Target, arginine--tRNA ligase from Acidobacteriota: MVKATTTRVIAFDLDEALNFEGETGPYLQYSFVRERNIRRKLDAAGIASEVVPEQLQELAAGVWADDLWDLVLATAQIPETVAKAAETLELSLIARQALDLAQKFHAAYHHHPILHESDPALRRARLGTNLIFRKGLLELAELLGLPVPEKM

Starting minibinder, 93 residues: SLEELAREIAERTGGNPFSVFAYVYEESDGNEERFEELLEAVFESLEDDDEISPETKEKLREMLEEYREFKSSTSSDDLKSALLAVLLIFNLN

Predicted structure:
Amino acid sequence: MVKATTTRVIAFDLDEALNFEGETGPYLQYSFVRERNIRRKLDAAGIASEVVPEQLQELAAGVWADDLWDLVLATAQIPETVAKAAETLELSLIARQALDLAQKFHAAYHHHPILHESDPALRRARLGTNLIFRKGLLELAELLGLPVPEKM
Amino acid sequence: SLEELAREIAERTGGNPFSVFAYVYEESDGNEERFEELLEAVFESLEDDDEISPETKEKLREMLEEYREFKSSTSSDDLKSALLAVLLIFNLN
């Protein structure tokens, strides 16, 4: 029966998605906690943890790091990944995108510290990049059914 | 061609404004003149596409207006900063 065949394909894909969720979930949660902790530490130090877009007009040319910008561009791929996953019923594509995004964030976190950056314009650019990343990761986590420790 | 690339970007993004700006940036190789030329071509392709919702078209118009306003108010040639500003306005609201 065609329905039975479709059901087995769906069940197999669901099992793979649950496996990715089990391996990926803690890593995404760690990513959310790290991003939140950056903002909490800025607040505790009396440093703005929000970015007003007009403040980005003051950035000097050439202050952008390529890996920070790559994080923004990777976030932009989410709609394409979601559309493909829905078309093919492959939830694992969403899990892989979320993992890739988180890996890029952690690399950027280590290369471009925000809390100890003394240049406010550079700090704001890095923080703005993190806020875009967080929103993208939240969308992916919701599609995966993963808990988020704290919402924006 | 410019028109072919614009149509491809429109198709890949489904008209999502965040993705449109980011993909146009990538395809323009960060060159401001190419970015603006390609962005306009993508916008025209999406405006003519009946499958794109009026709400999505309106959001794109708003983002394009915000981008132009930001560029007119800054002395910086830093396209990345302009894009980040626009993306934050529409991503955080």
């Amino acid at each position: 029966m065609v329905k039975a065949t479709t059901t087995r394909v769906i069940a197999f894909d669901l099992d793979e998605a649950l496996n990715f969720e089990g391996e990926t979930g803690p890593y995404l949660q760690y990513s959310f906690v790290r991003e939140r902790n950056i903002r909490r530490k800025l607040d505790a130090a009396g440093i703005a943890s929000e970015v007003v877009p007009e403040q980005l007009q003051e950035l000097a040319a050439g202050v952008w790091a390529d890996d920070l910008w790559d994080l923004v561009l990777a976030t932009a791929q989410i709609p394409e990944t979601v559309a493909k996953a829905a078309e093919t019923l492959e939830l694992s594509l969403i899990a892989r995108q979320a993992l890739d995004l988180a890996q890029k964030f952690h690399a950027a976190y280590h290369h471009h510290p925000i809390l100890h950056e003394s240049d406010p314009a550079l700090r704001r650019a890095r923080l703005g990049t993190n806020l875009i990343f967080r929103k993208g990761l939240l969308e992916l986590a919701e599609l995966l059914g993963l808990p988020v420790p704290e919402k924006m | 061609s410019l028109e072919e690339l614009a149509r491809e970007i429109a198709e890949r993004t489904g008209g999502n404004p965040f993705s449109v700006f980011a993909y146009v940036y990538e395809e323009s190789d960060g060159n401001e003149e190419r970015f603006e030329e390609l962005l306009e071509a993508v916008f025209e392709s999406l405006e003519d596409d009946d499958e794109i919702s009026p709400e999505t078209k309106e959001k794109l118009r708003e983002m394009l207006e915000e981008y132009r306003e930001f560029k007119s108010s800054t002395s910086s040639d830093d396209l990345k900063s302009a894009l980040l500003a626009v993306l934050l306005i529409f991503n955080l609201n």

The site is mostly helical. Binder helix 5 lies along a nonpolar stretch formed by target P53, L56, W64, W69 and I132. Helix 2 meets target A76, Q77 and E80, and helix 4 sits beside target Q57. All structures and effects on binding here are computed predictions, not measurements.

## Variant 1: G14R, K80R

Binder loop residue G14 has no steady target contact, and K80 in helix 5 rests against target W64 and W69. Relative to the starting design, the pair makes a better predicted binder. R14 forms a salt bridge with target E87, while R80 keeps both tryptophan contacts. The added charge pair is a plausible cause, though neither substitution is tested alone. This becomes the baseline.

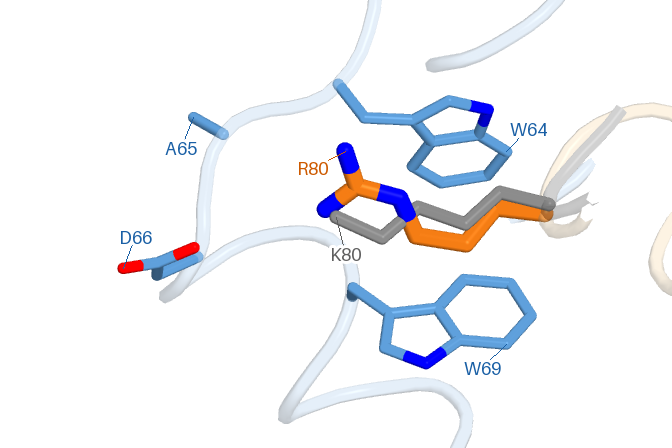
K80R with target W64, A65, D66 and W69, showing the old side chain gray, the new one orange and target residues blue. Only one of the repeated predictions is pictured each time, with dashes for its possible hydrogen bonds; only those that persist from model to model count as bonds in the text.

## Variant 2: Y23R

Y23 in binder helix 2 lies against target Q77 and hydrogen-bonds to target E80. The predicted binding call for Y23R is a gain. R23 takes over the salt bridge to E80 from binder R12, and binder A22 and E26 pick up target Q77. A cation probably suits this acidic spot better than a phenol. R23 is carried forward.

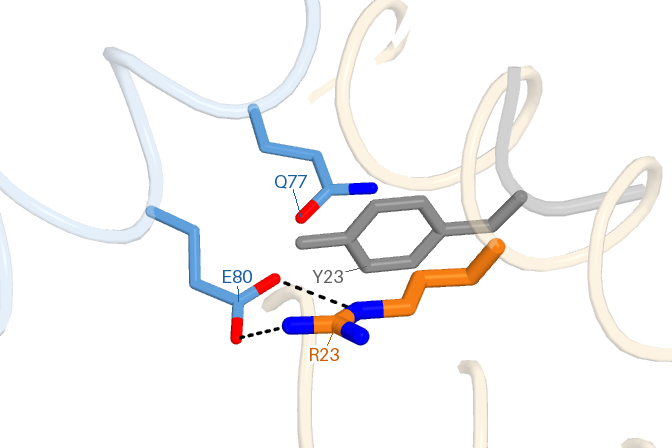
Y23R with target Q77 and E80.

## Variant 3: F70N, L84V

F70 in binder helix 4 covers target P53, E54 and Q57; L84 in helix 5 sits among target L56, W64, V72, G128 and I132. Together, the substitutions severely impair modelled binding. N70 hydrogen-bonds to Q57 but leaves the other partners. V84 touches target W69 yet loses V72, G128 and I132, suggesting that valine is too short for this pocket.

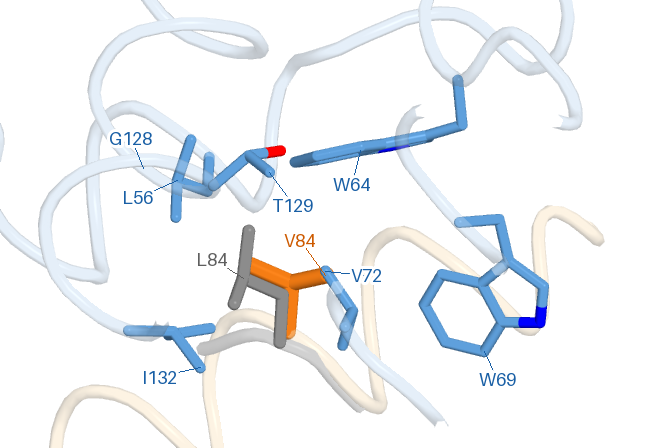
L84V with target L56, W64, V72, G128 and I132.

## Variant 4: S75R, D78I

In the binder loop before helix 5, S75 has no steady partner, while D78 touches target A60 and A61 and hydrogen-bonds to target W64. With both substitutions, recognition of the target is expected to deteriorate sharply. Neither new residue holds a contact. Isoleucine cannot accept a hydrogen bond, so the loop may lose an anchor.

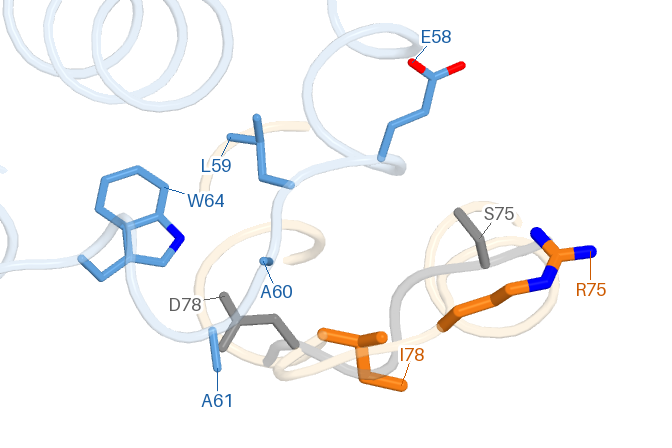
D78I and S75R with target E58, L59, A60, A61 and W64.

## Variant 5: L83F, L88Y

In binder helix 5, L83 touches target W69; L88 meets target L131 and I132, with a backbone hydrogen bond to target K135. The double variant loses much of its predicted affinity. F83 adds target L73, and Y88 extends to target V51, P53 and L56. However, the K135 bond goes, and binder L84 loses I132. The rings may disturb the helix's seating.

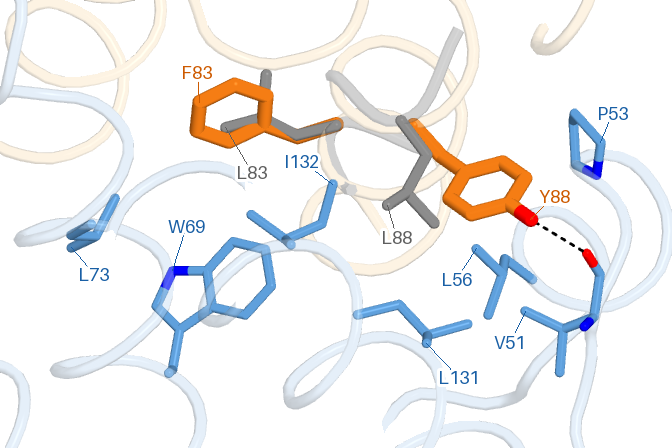
L88Y and L83F with target V51, P53, L56, W69, L73, L131 and I132.

## Variant 6: F70A

Binder F70 lies over target P53, E54 and Q57. In a word, the prediction for F70A is neutral. A70 only grazes Q57, while binder S81 gains target Q57 and L59. The ring appears dispensable, which points toward L84V in variant 3, although asparagine could carry its own cost. The baseline keeps F70.

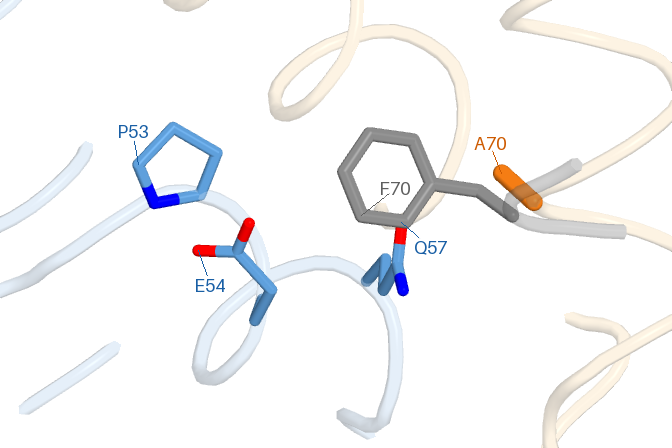
F70A with target P53, E54 and Q57.

## Variant 7: Y25R, L87M

Y25 in binder helix 2 rests on target W69 and L73, and L87 in helix 5 on target A76. Relative to the baseline, the pair makes a far poorer predicted binder. M87 adds target V72 and I132, but R25 scarcely reaches the tyrosine's partners. Trading an aromatic ring for a charge on this nonpolar patch is a likely cost.

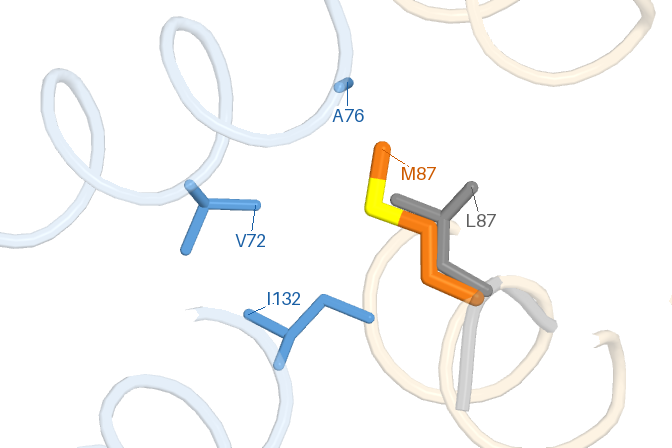
L87M with target V72, A76 and I132.

## Variant 8: D78T, L88F

Binder D78 engages target A60, A61 and W64; binder L88 engages target L131, I132 and K135. The computed call is a large loss. T78 retains only A60. F88 spreads to target V51, P53 and L56 but drops the K135 backbone bond. Both changes echo earlier losses, so either could be responsible.

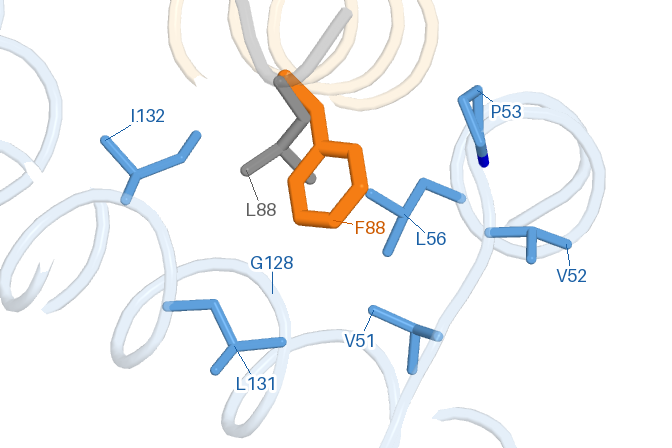
L88F with target V51, P53, L56, L131 and I132.

## Variant 9: R23F, L88I

Binder R23 pairs with target E80, and binder L88 contacts target L131, I132 and K135. These substitutions greatly impair predicted binding. F23 cannot form the salt bridge, which returns to binder R12. I88 shifts toward target P53 and G128, leaving L131 and K135, and binder L84 loses target V72 and I132. Lost charge and altered branching may both matter.

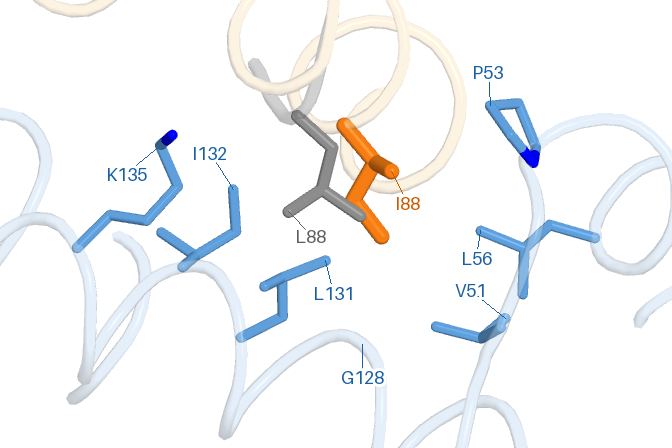
L88I with target P53, G128, L131, I132 and K135.

## Variant 10: L83Y, L87V

On binder helix 5, L83 touches target W69 and L87 touches target A76. With this pair in place, modelled recognition deteriorates greatly. Neither Y83 nor V87 keeps a steady contact. Tyrosine may fit poorly beside W69, and valine may fall short of A76.

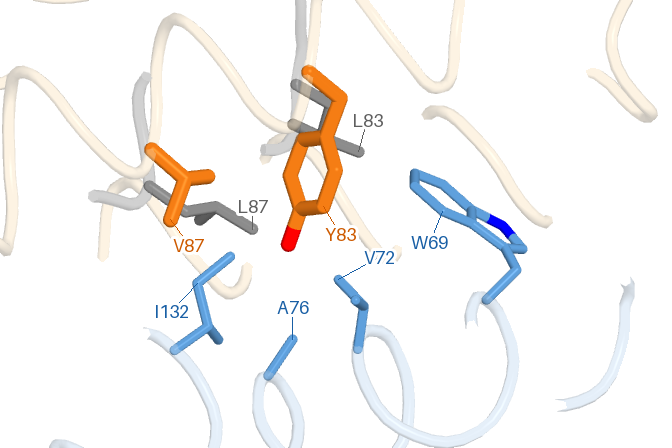
L87V and L83Y with target W69, V72, A76 and I132.

## Variant 11: F90S, L92Y

In the binder's tail, F90 brushes target K135, and L92 lightly touches target residues including I78, P79 and K135. This variant loses predicted affinity. S90 has no steady partner, Y92 grazes target E50 and L131, and binder L84 loses target V72 and I132. The tail may help position helix 5.

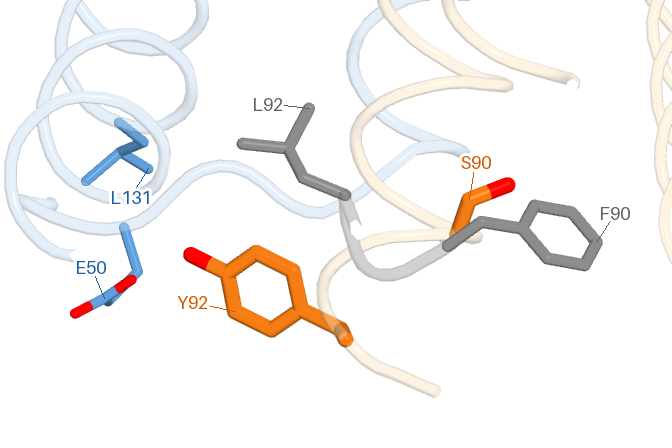
L92Y and F90S with target E50 and L131, the old binder laid onto the new pose.

## Variant 12: E66R, L83I

E66 in binder helix 4 has no steady contact, and L83 in helix 5 rests on target W69. The prediction, in a word, is better. R66 lightly contacts target E54, I83 keeps W69, and binder S81 gains target Q57 and L59. Reversing the charge near a glutamate may help, as may a compact side chain at 83. Both substitutions enter the baseline.

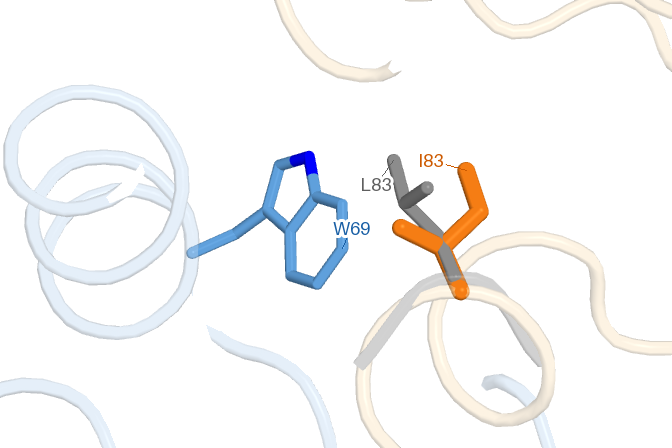
L83I with target W69.

## Variant 13: T74S, D77G

Binder loop residues T74 and D77 have no steady contacts in the baseline. The pair makes a better predicted binder. S74 and G77 only skim target Q57 and E58, but binder D78 gains a backbone-to-backbone hydrogen bond with target L59, and binder S19 bonds to target A76's backbone. Glycine's flexibility may let the loop settle closer. Both are kept.

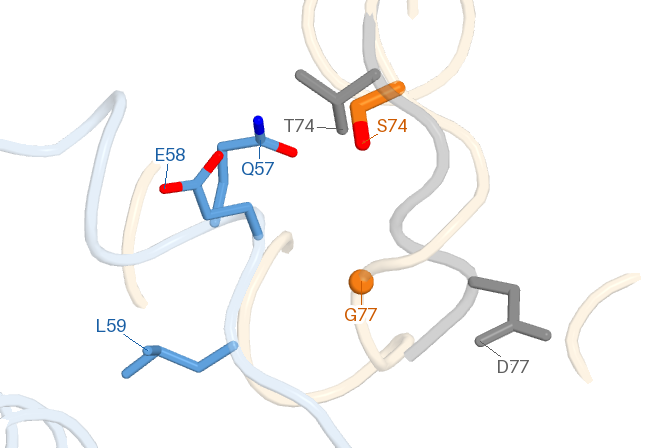
D77G and T74S with target Q57, E58 and L59.

## Variant 14: F70Y, G77D

Binder F70 covers target P53, E54 and Q57; binder G77 skims target Q57, E58 and L59. The predicted call is a loss. Y70 bonds to target L56's backbone but leaves P53 and E54. D77 makes no steady contact, and the backbone bond between binder D78 and L59 disappears. This fits a role for glycine, without isolating it.

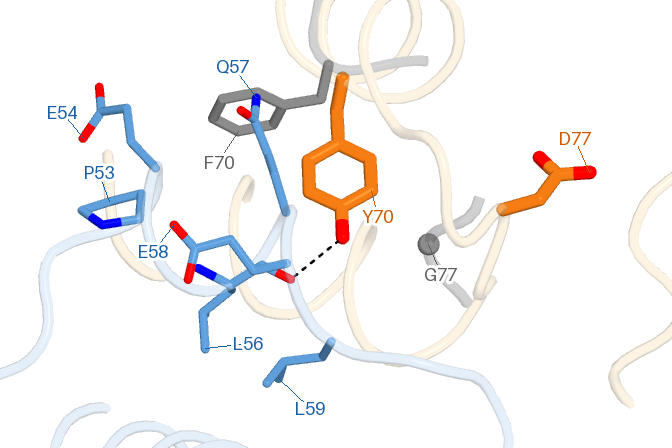
F70Y and G77D with target P53, E54, L56, Q57, E58 and L59.

## Variant 15: G77T, R80F

Binder G77 lies near target Q57 through L59, and binder R80 against target W64 and W69. Introduced together, the substitutions strongly impair computed binding. F80 keeps both tryptophans and adds target V72; T77 just brushes Q57. Binder D78 again loses its L59 bond. A stiffer loop or the missing cation beside the aromatic rings could explain the drop.

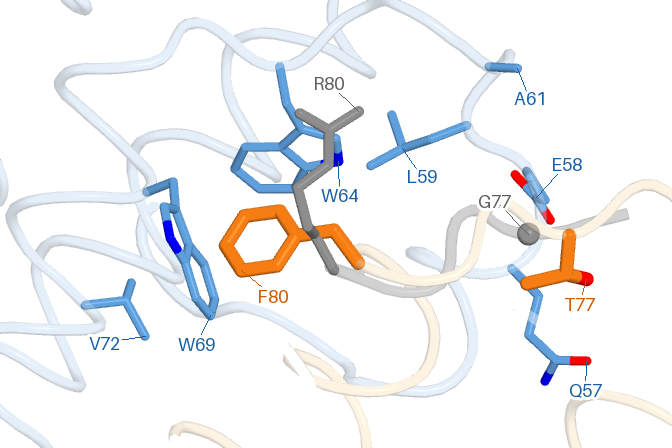
R80F and G77T with target Q57, L59, W64, W69 and V72.

## Variant 16: S73L, F90V

S73 in binder helix 4 grazes target Q57, and the backbone of tail residue F90 hydrogen-bonds to target K135. With both replaced, recognition is expected to deteriorate markedly. Neither L73 nor V90 of the binder holds a contact, and binder S19 and A22 lose contacts with target A76, Q77 and E80. These distant losses suggest a shifted pose, though the contacts do not show why.

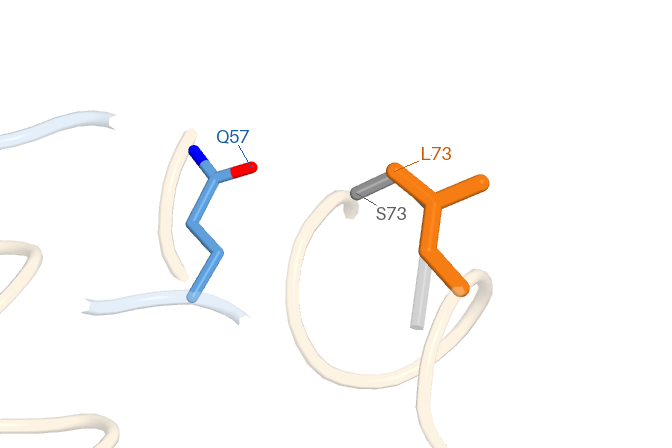
S73L with target Q57.

## Variant 17: I89Y

I89 in binder helix 5 rests on target P53. The I89Y variant loses predicted affinity. Y89 still touches P53, but the binder's R66 salt bridge to target E54 and D78 backbone bond to target L59 are lost, while other loop bonds form. The larger ring may displace neighbouring segments.

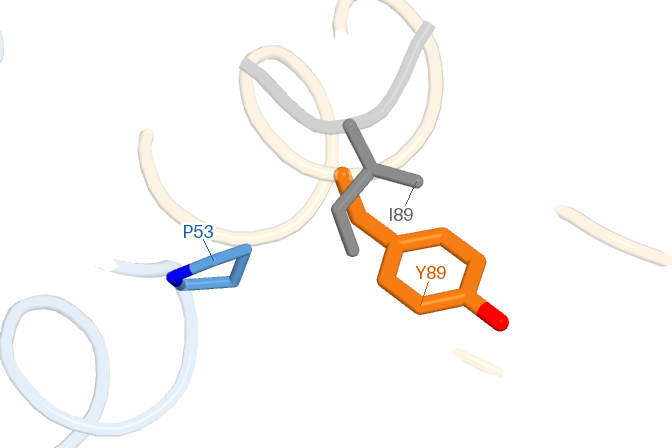
I89Y with target P53.

## Final design

The best design is variant 13, carrying G14R, Y23R, E66R, T74S, D77G, K80R and L83I. It is predicted to bind far better than the start, with a confidently modelled interface.

Final sequence: SLEELAREIAERTRGNPFSVFARVYEESDGNEERFEELLEAVFESLEDDDEISPETKEKLREMLERYREFKSSSSSGDLRSAILAVLLIFNLN

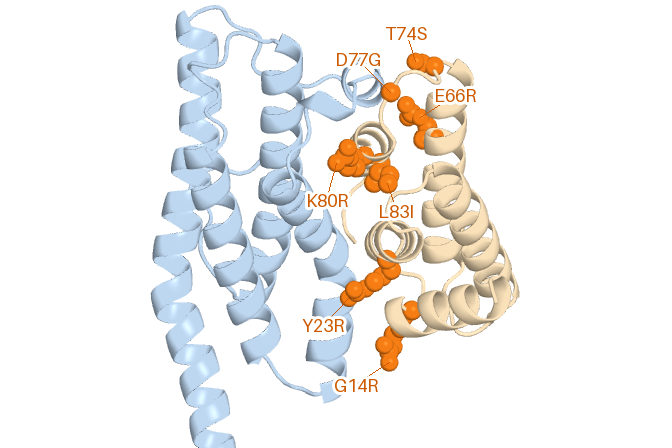
The final complex, target pale blue and binder pale orange, with side chains that differ from the start as orange spheres.

## What the target wants

The predictions favor an aliphatic face on binder helix 5: I83 on target W69, L84 among target L56, W64, V72 and I132, L88 on target L131 and I132, and I89 on target P53. Binder Y25 and R80 also cover target W69.

Around this core, they favor arginines at binder positions 14, 23 and 66, facing target E87, E80 and E54. Only R23 is shown to help on its own. The binder loop does best with small residues at 74 and 77 and with D78 beside target L59 and W64. Binder position 70 tolerates alanine.

The predictions disfavor aromatic rings at binder 83, 88 and 89, valine at 84, a charge at 25, and replacing D78, L87, L88 or F90. Most of these warnings come from paired substitutions and are therefore tentative. A side chain that touches more of the target often accompanies weaker predicted binding, so the contacts its neighbours lose deserve equal attention.